# A nanobody against a calcineurin-like phosphoesterase

The target is a calcineurin-like phosphoesterase domain-containing protein from Actinomycetes.

Target sequence: MLDGPTRLVPVLGNHDVVRGEQDAQTAWLDRALAVPDPPGAWTIVAMHHPAFSAGAHGTDADVLDLRARWAPIFARHRVPLVLAGQVHDHQRSRPQDGVTYVVSGAAAKLRPTESQPFTAVSTSTRHFLDLAVHPDRLELRAVDQDGRLVDTVTRTRPR

Starting nanobody, numbered sequentially along the chain: EVQLQASGGGLVQAGGSLRLSCAASRSIDSFAIWGWYRQAPGKQRELVASIFGENITIYPDSVKGRFAISRDNAENTVYLQMNSLKPEDTAVYYCNTLDSGGGQFWGQGTQVTVSS

Nothing here is measured in a lab: every structure and every outcome is a computed prediction.

Step 1. Given S100R, predicted binding of the nanobody to the target drops. The edit replaces a small serine in CDR3 with a long, positively charged arginine. Neither version can be placed reliably on the target, so no contact explains the loss. The starting design remains the best design so far.

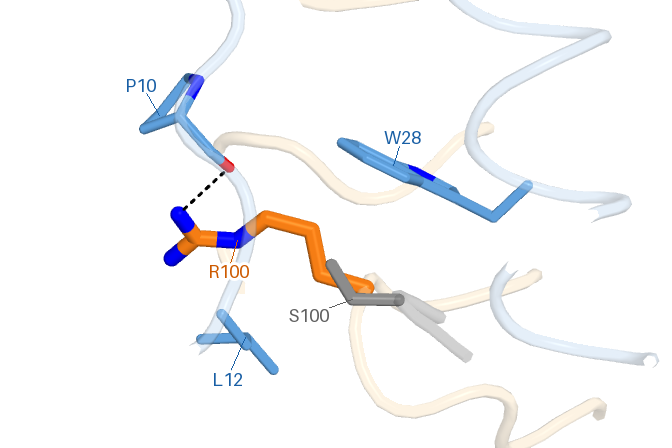
S100R, with the old binder laid onto the new pose, the old side chain in gray, the new one in orange and target Pro10, Leu12 and Trp28 in blue. These views use one predicted model apiece and draw its polar contacts as dashes; some don't hold up in repeat predictions, and the text doesn't count them.

Step 2. What the Y59F, S100K and G102V variant does to predicted binding, relative to the best design so far, is reduce it. CDR2 loses a hydroxyl, while CDR3 gains a positive charge and a branched side chain. The pose is uncertain before and after, and the three effects cannot be separated. None of the edits is kept.

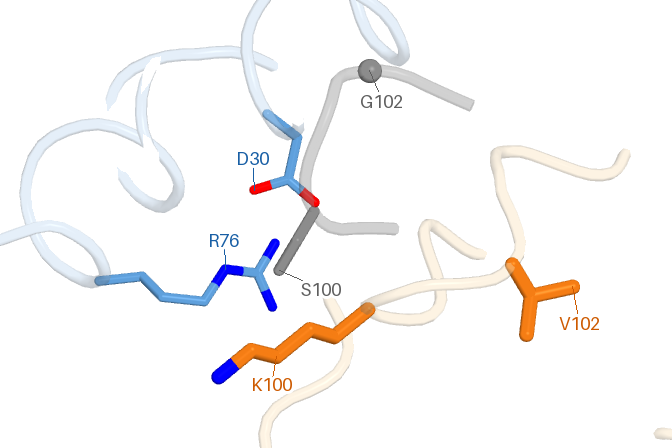
S100K and G102V, with the old binder laid onto the new pose, beside target Asp30 and Arg76.

Step 3. The N55S mutant looks, in prediction, like a move backward. Serine keeps this CDR2 position polar but has less reach and fewer hydrogen-bonding groups than asparagine. Without a dependable pose for either design, the cause stays open. The binder retains Asn55.

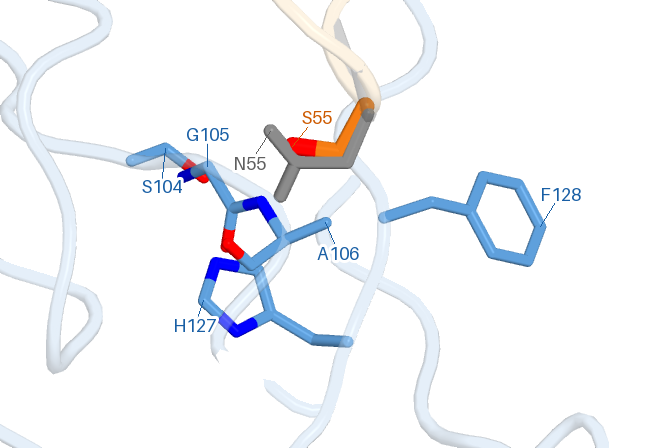
N55S, with target Ser104, Gly105, Ala106, His127 and Phe128.

Step 4. Introduced into this binder, Y59F is a neutral change for predicted binding. Removing the tyrosine's hydroxyl leaves the aromatic ring intact and the pose still unresolved. The hydroxyl appears to matter little in this background, and the starting design stands.

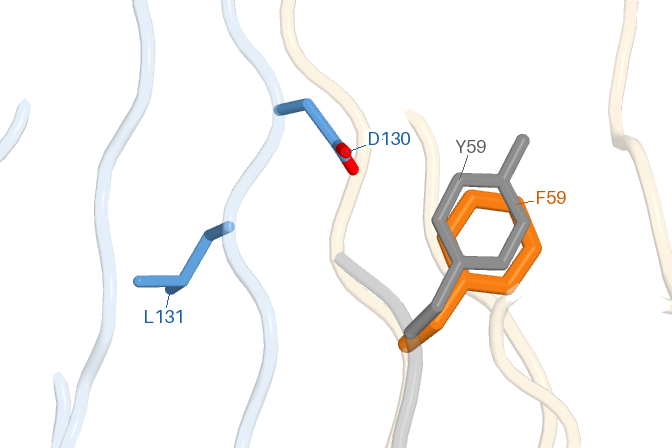
Y59F, with target Asp130 and Leu131.

Step 5. With I33L, G53F and G101M, predicted binding improves over the best design so far. A well-defined pose now emerges. The binder's Leu33 in CDR1 rests against target Leu8 and Pro10, its Phe53 in CDR2 lies on target Gly85, and its Met101 in CDR3 grazes target Gln25 and Trp28. Replacing two glycines adds nonpolar surface and restricts loop motion, either of which may help, though no single edit can take the credit. All three are carried forward.

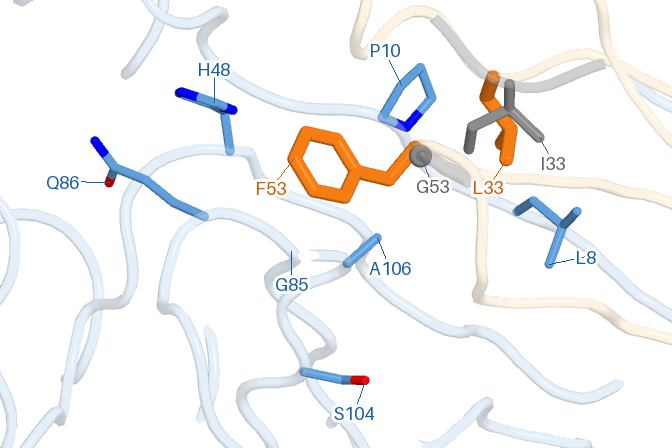
I33L and G53F, with target residues including Leu8, Pro10, His48 and Gly85.

Step 6. Against the target, the L33M, S50M and G102I variant is predicted to perform worse than the best design so far. Beforehand, binder Leu33 sits against target Leu8 and Pro10, while binder Ser50 and Gly102 just reach target Leu8 and Trp28, respectively. Afterward, the pose is uncertain. Longer or bulkier side chains may crowd these spots, but the responsible edit is unknown. All three are dropped.

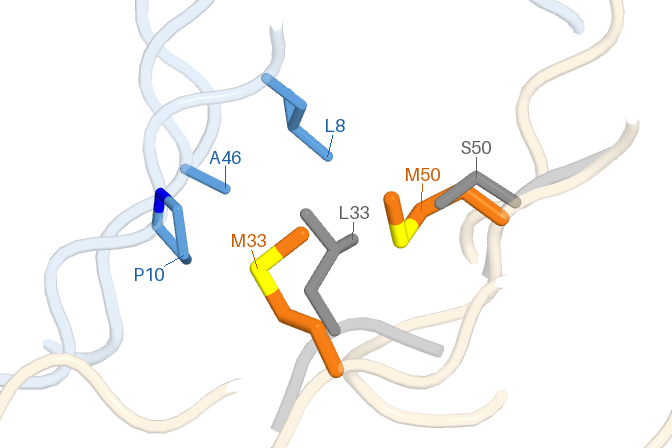
L33M and S50M, with target Leu8, Pro10 and Ala46.

Step 7. Given S100R in the present background, predicted binding rises. Binder Ser100 only skims target Leu12, Gly13 and Gln25, whereas the arginine settles against that leucine, plausibly using the hydrocarbon part of its long side chain. The same edit is unfavorable in step 1, which suggests that it helps only once the rest of the binder holds CDR3 in a suitable place. The edit is kept.

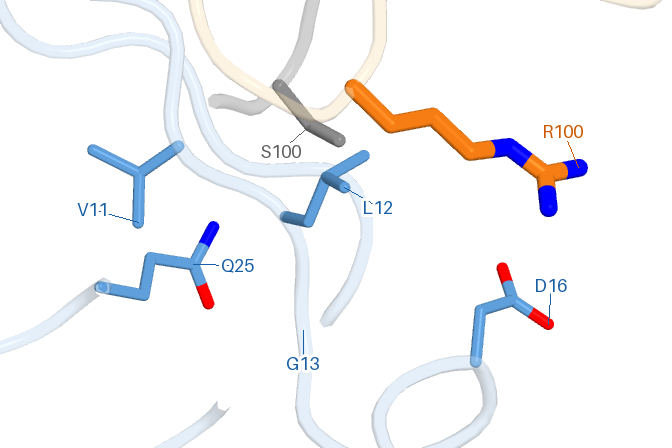
S100R, with target Val11, Leu12, Gly13, Asp16 and Gln25.

Step 8. What F52Y, F53I and G102P together do to predicted binding is reduce it sharply. In the best design so far, binder Phe52 contacts target Ala46, Met47 and Ala84, binder Phe53 covers target His48 and Gly85, and binder Gly102 brushes target Trp28. The variant has no reliable placement. A hydroxyl in nonpolar surroundings, the loss of a flat ring or a constrained CDR3 backbone could each be responsible. None is kept.

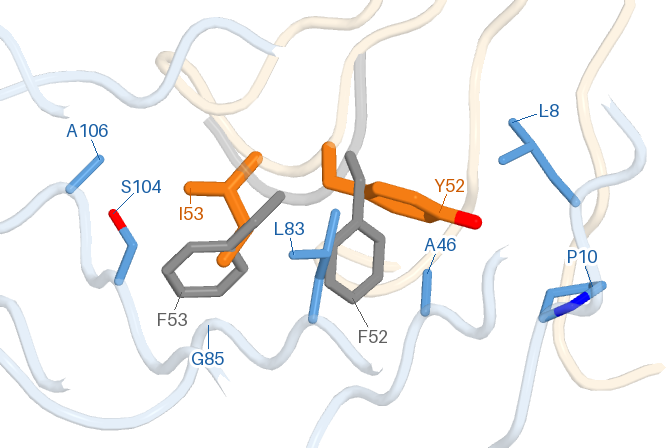
F52Y and F53I, laid onto the earlier design's pose, with target residues including Ala46, Leu83 and Gly85.

Step 9. The F52L and D99L mutant looks like an improvement in predicted binding. Binder Leu52 keeps the contact with target Ala46 but gives up those with target Met47 and Ala84. In CDR3, Asp99 has no consistent partner, and its leucine replacement lightly touches target Pro10. These contacts do not readily explain the gain, which might come from reduced crowding or from removing an unpaired charge. Both edits are carried forward.

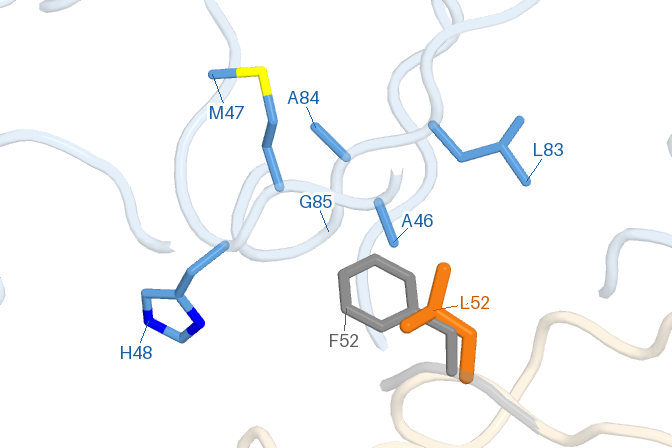
F52L, with target Ala46, Met47, His48, Leu83, Ala84 and Gly85.

Step 10. Introduced into this binder, L33I is an improvement for predicted binding. Both isomers lie against target Pro10, and the new contacts appear elsewhere: binder Phe53 adds target Ala46 and Met47, and binder Arg100 forms a salt bridge with target Glu21. Isoleucine branches closer to the backbone and may seat the neighboring loops better. This return to the starting residue is kept, and it hints that the gain in step 5 comes from the other edits.

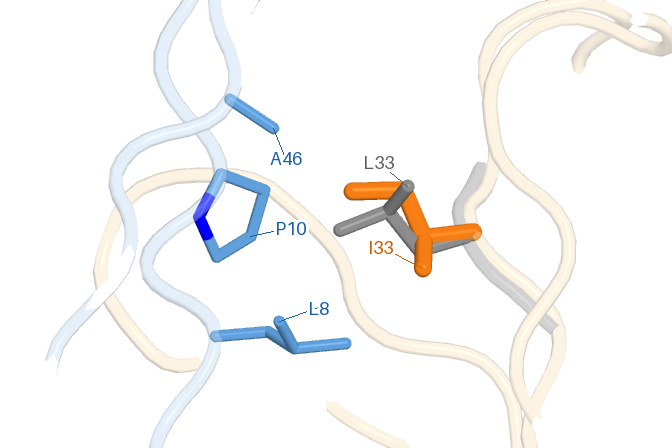
L33I, with target Leu8, Pro10 and Ala46.

Step 11. With F31G, N55D and Y59N, predicted binding deteriorates severely versus the best design so far. Before the edits, binder Phe31 in CDR1 leans on target His48. Binder Asn55 hydrogen-bonds to target Ser104, contacts target Ala106 and pairs backbone to backbone with target Leu129, while binder Tyr59 pairs similarly with target Leu131 and Val133. The variant loses its defined pose. Deleting a ring and exchanging an amide for a negative charge are both plausible causes, but neither is isolated. The edits are discarded.

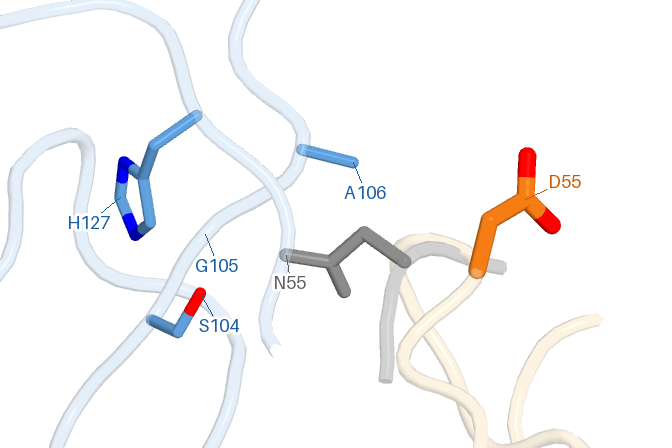
N55D, laid onto the earlier design's pose, with target Ser104, Gly105, Ala106 and His127.

Step 12. Against the target, the F53Y, T57D and R100I variant is predicted to perform far worse than the best design so far. Binder Phe53 nestles among target Ala46, Met47, His48, Ala84 and Gly85, where an added hydroxyl may be hard to bury. Binder Thr57 bonds to the backbone of target Leu129 and Leu131 and also hydrogen-bonds to target Asp130, which would probably repel an aspartate. Isoleucine cannot reproduce binder Arg100's salt bridge to target Glu21. The variant has no trustworthy pose to distinguish these explanations, and it is set aside.

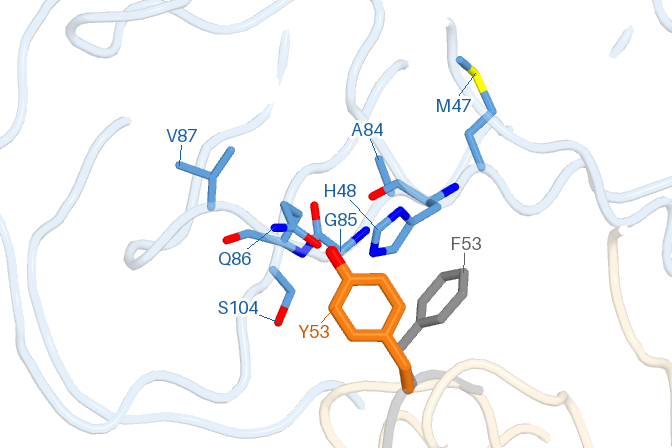
F53Y, laid onto the earlier design's pose, with target residues including Met47, His48, Ala84 and Gly85.

Step 13. Given S50K, F53Y and R100P, predicted binding drops steeply. Lysine brings a long, charged side chain to a spot where binder Ser50 only skims the nonpolar target Leu8. Tyrosine again adds a hydroxyl to the closely surrounded ring at binder position 53. Proline removes the arginine that meets target Leu12 and Glu21, and may distort CDR3. The pose becomes uncertain, the blame cannot be divided, and nothing is kept.

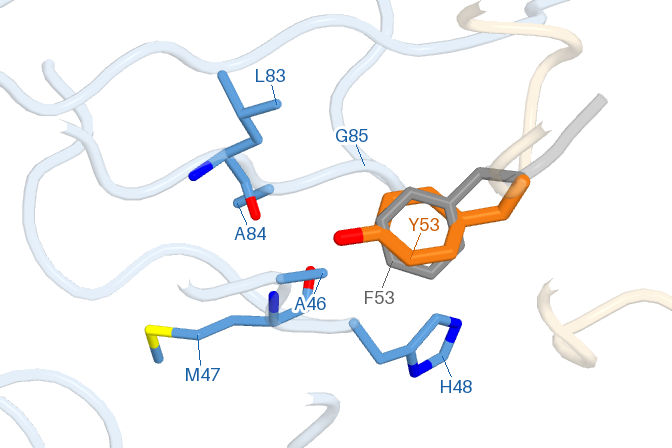
F53Y, laid onto the earlier design's pose, with target Ala46, Met47, His48, Leu83, Ala84 and Gly85.

Step 14. What I58S does to predicted binding, relative to the best design so far, is reduce it greatly. Binder Ile58 in CDR2 lies against target Leu8 and Leu131, two strand residues far apart in sequence. With a small, polar serine there, the binder can no longer be placed reliably. Because this edit comes alone, it is good evidence that the position acts as a hydrophobic anchor. The isoleucine stays.

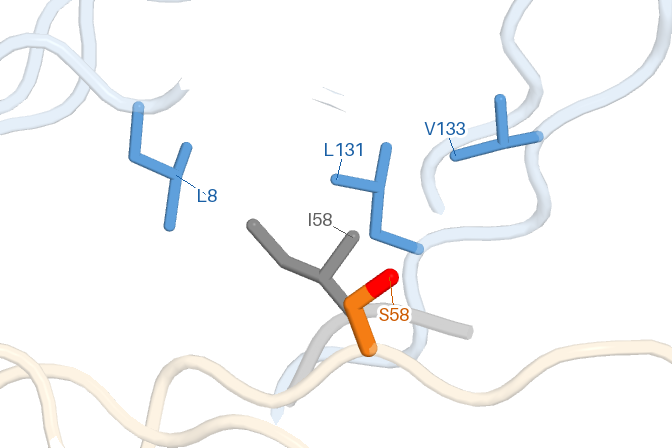
I58S, with target Leu8, Leu131 and Val133.

Step 15. The L52P mutant looks, in prediction, like an improvement. Binder Leu52 sits against target Ala46, which the proline only grazes. Its CDR2 neighbors adjust: Phe53 trades target Met47 and His48 for target Leu83, binder Glu54 gains target Ala106, and binder Ile56 loses target Leu83. Since direct contact diminishes, the benefit may lie in loop shape, with proline holding the backbone in a favorable bend. The edit is carried forward.

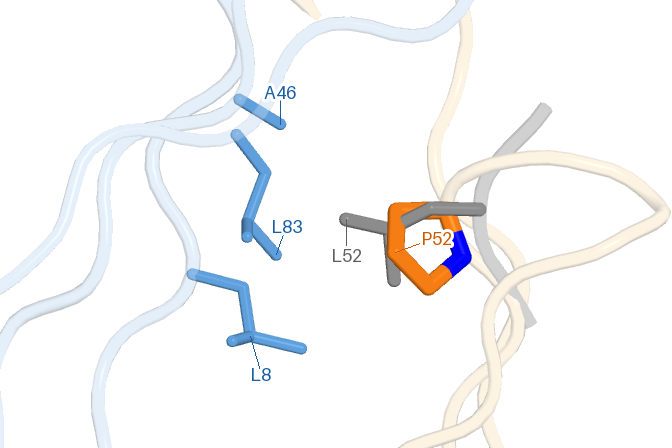
L52P, with target Leu8, Ala46 and Leu83.

Step 16. Introduced together, F31L, I33L and S50L are a major setback for predicted binding. Binder Phe31 spans target Pro10, Leu12, Ala46 and His48, of which leucine reaches only Leu12 and His48. Binder Leu33 keeps target Leu8 but also loses target Pro10. Binder Leu50 now presses on target Leu8, while binder Leu98 loses that contact, and binder Phe53 and Ile56 revert to their earlier partners. Uncovering the target's proline and crowding its Leu8 may both contribute. None of the edits is kept.

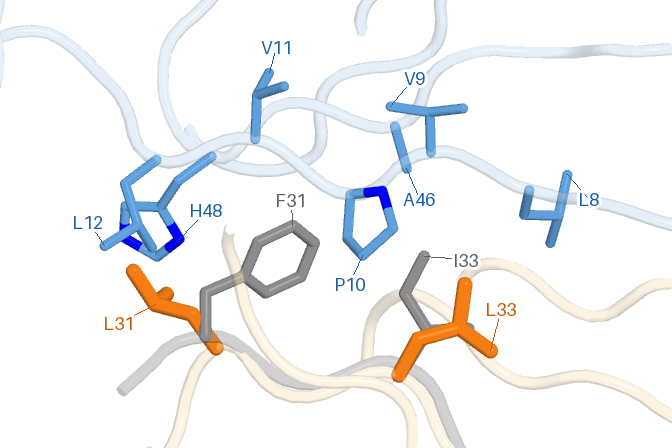
F31L and I33L, with target residues including Leu8, Pro10, Leu12, Ala46 and His48.

Step 17. With R100I alone, predicted binding deteriorates sharply. Binder Arg100 lies along target Leu12 and Gln25 and pairs with target Glu21. Isoleucine instead contacts target Pro10, Val11 and Leu12. Elsewhere, binder Phe53 regains target Met47 and binder Met101 adds a backbone hydrogen bond to target Trp28, while binder Ile33 and Glu54 lose target Leu8 and Ala106, respectively. The new contacts apparently cannot make up for arginine's reach and salt bridge, so the arginine stays.

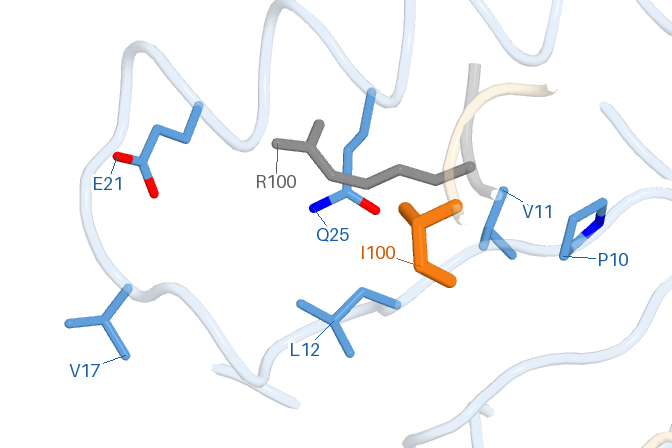
R100I, with target Pro10, Val11, Leu12, Val17, Glu21 and Gln25.

Step 18. Against the target, the Y59A and L99I variant is predicted to perform on par with the best design so far. Binder Ala59 keeps the backbone hydrogen bonds to target Leu131 and Val133, which need no ring. Binder Ile99 grazes target Pro10 just as leucine does. Binder Ile33 gains target Ala46, and binder Asn55 loses a hydrogen bond to target Ser104. Position 59 seems to work through its main chain, consistent with step 4. The edits are not adopted.

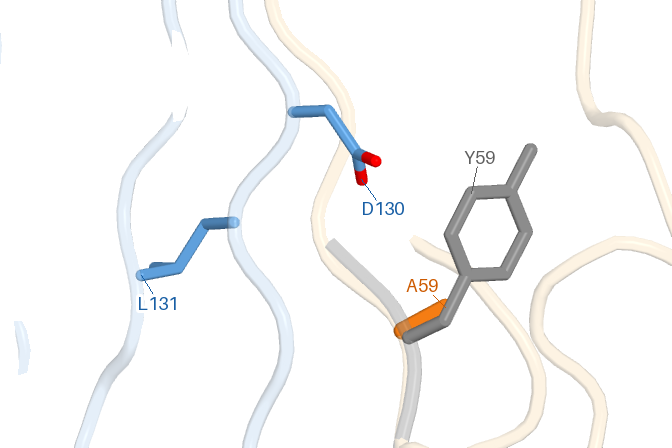
Y59A, with target Asp130 and Leu131.

The best design overall is the one from step 15. It differs from the start by F52P, G53F, D99L, S100R and G101M, has a confidently modelled interface, and is predicted to bind far better.

Final sequence: EVQLQASGGGLVQAGGSLRLSCAASRSIDSFAIWGWYRQAPGKQRELVASIPFENITIYPDSVKGRFAISRDNAENTVYLQMNSLKPEDTAVYYCNTLLRMGGQFWGQGTQVTVSS

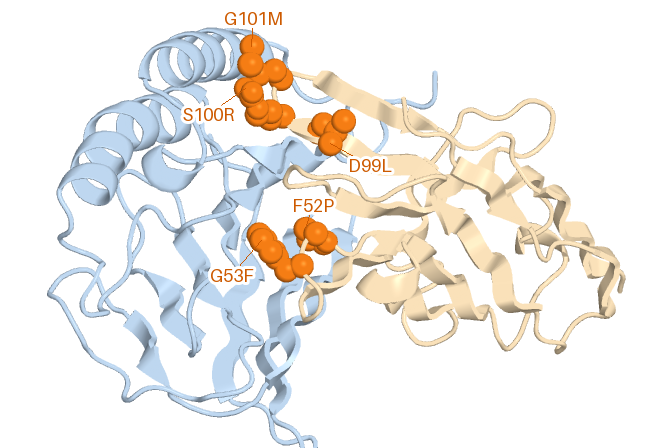
The whole final complex, with the target in pale blue, the binder in pale orange and side chains that differ from the start as orange spheres.

The predictions favor a binder that pairs with the target as one strand pairs with another. The backbone of binder Asn55, Thr57, Tyr59 and Asp61 bonds along target Leu129, Leu131 and Val133, while binder Ile58 supplies a hydrophobic anchor against target Leu8 and Leu131. The binder's Asn55 adds hydrogen bonds around target Ser104 and Gly105, and its framework Lys64 forms a salt bridge with target Asp130.

Beside that strand, they favor nonpolar side chains of particular shapes. On the binder, Phe31, Ile33 and Leu98 cover the patch around target Leu8 and Pro10, Phe53 follows a compact Pro52 to meet target Ala46 and Leu83 through Gly85, and Met101 rests on the target helix at Ala24, Gln25 and Trp28. Once this pose is established, arginine is preferred at binder position 100, where it reaches both target Leu12 and Glu21. Binder positions 59 and 99 tolerate some change.

The clearest things to avoid are a small polar residue at binder position 58 and trading the arginine at 100 for a nonpolar residue; leucine is also less suitable than isoleucine at 33. Smaller residues at 31, larger ones at 50, tyrosine at 52 or 53, aspartate at 55 or 57, and replacements for Gly102 are suspect too, although the predictions disfavor these only in combination with other edits.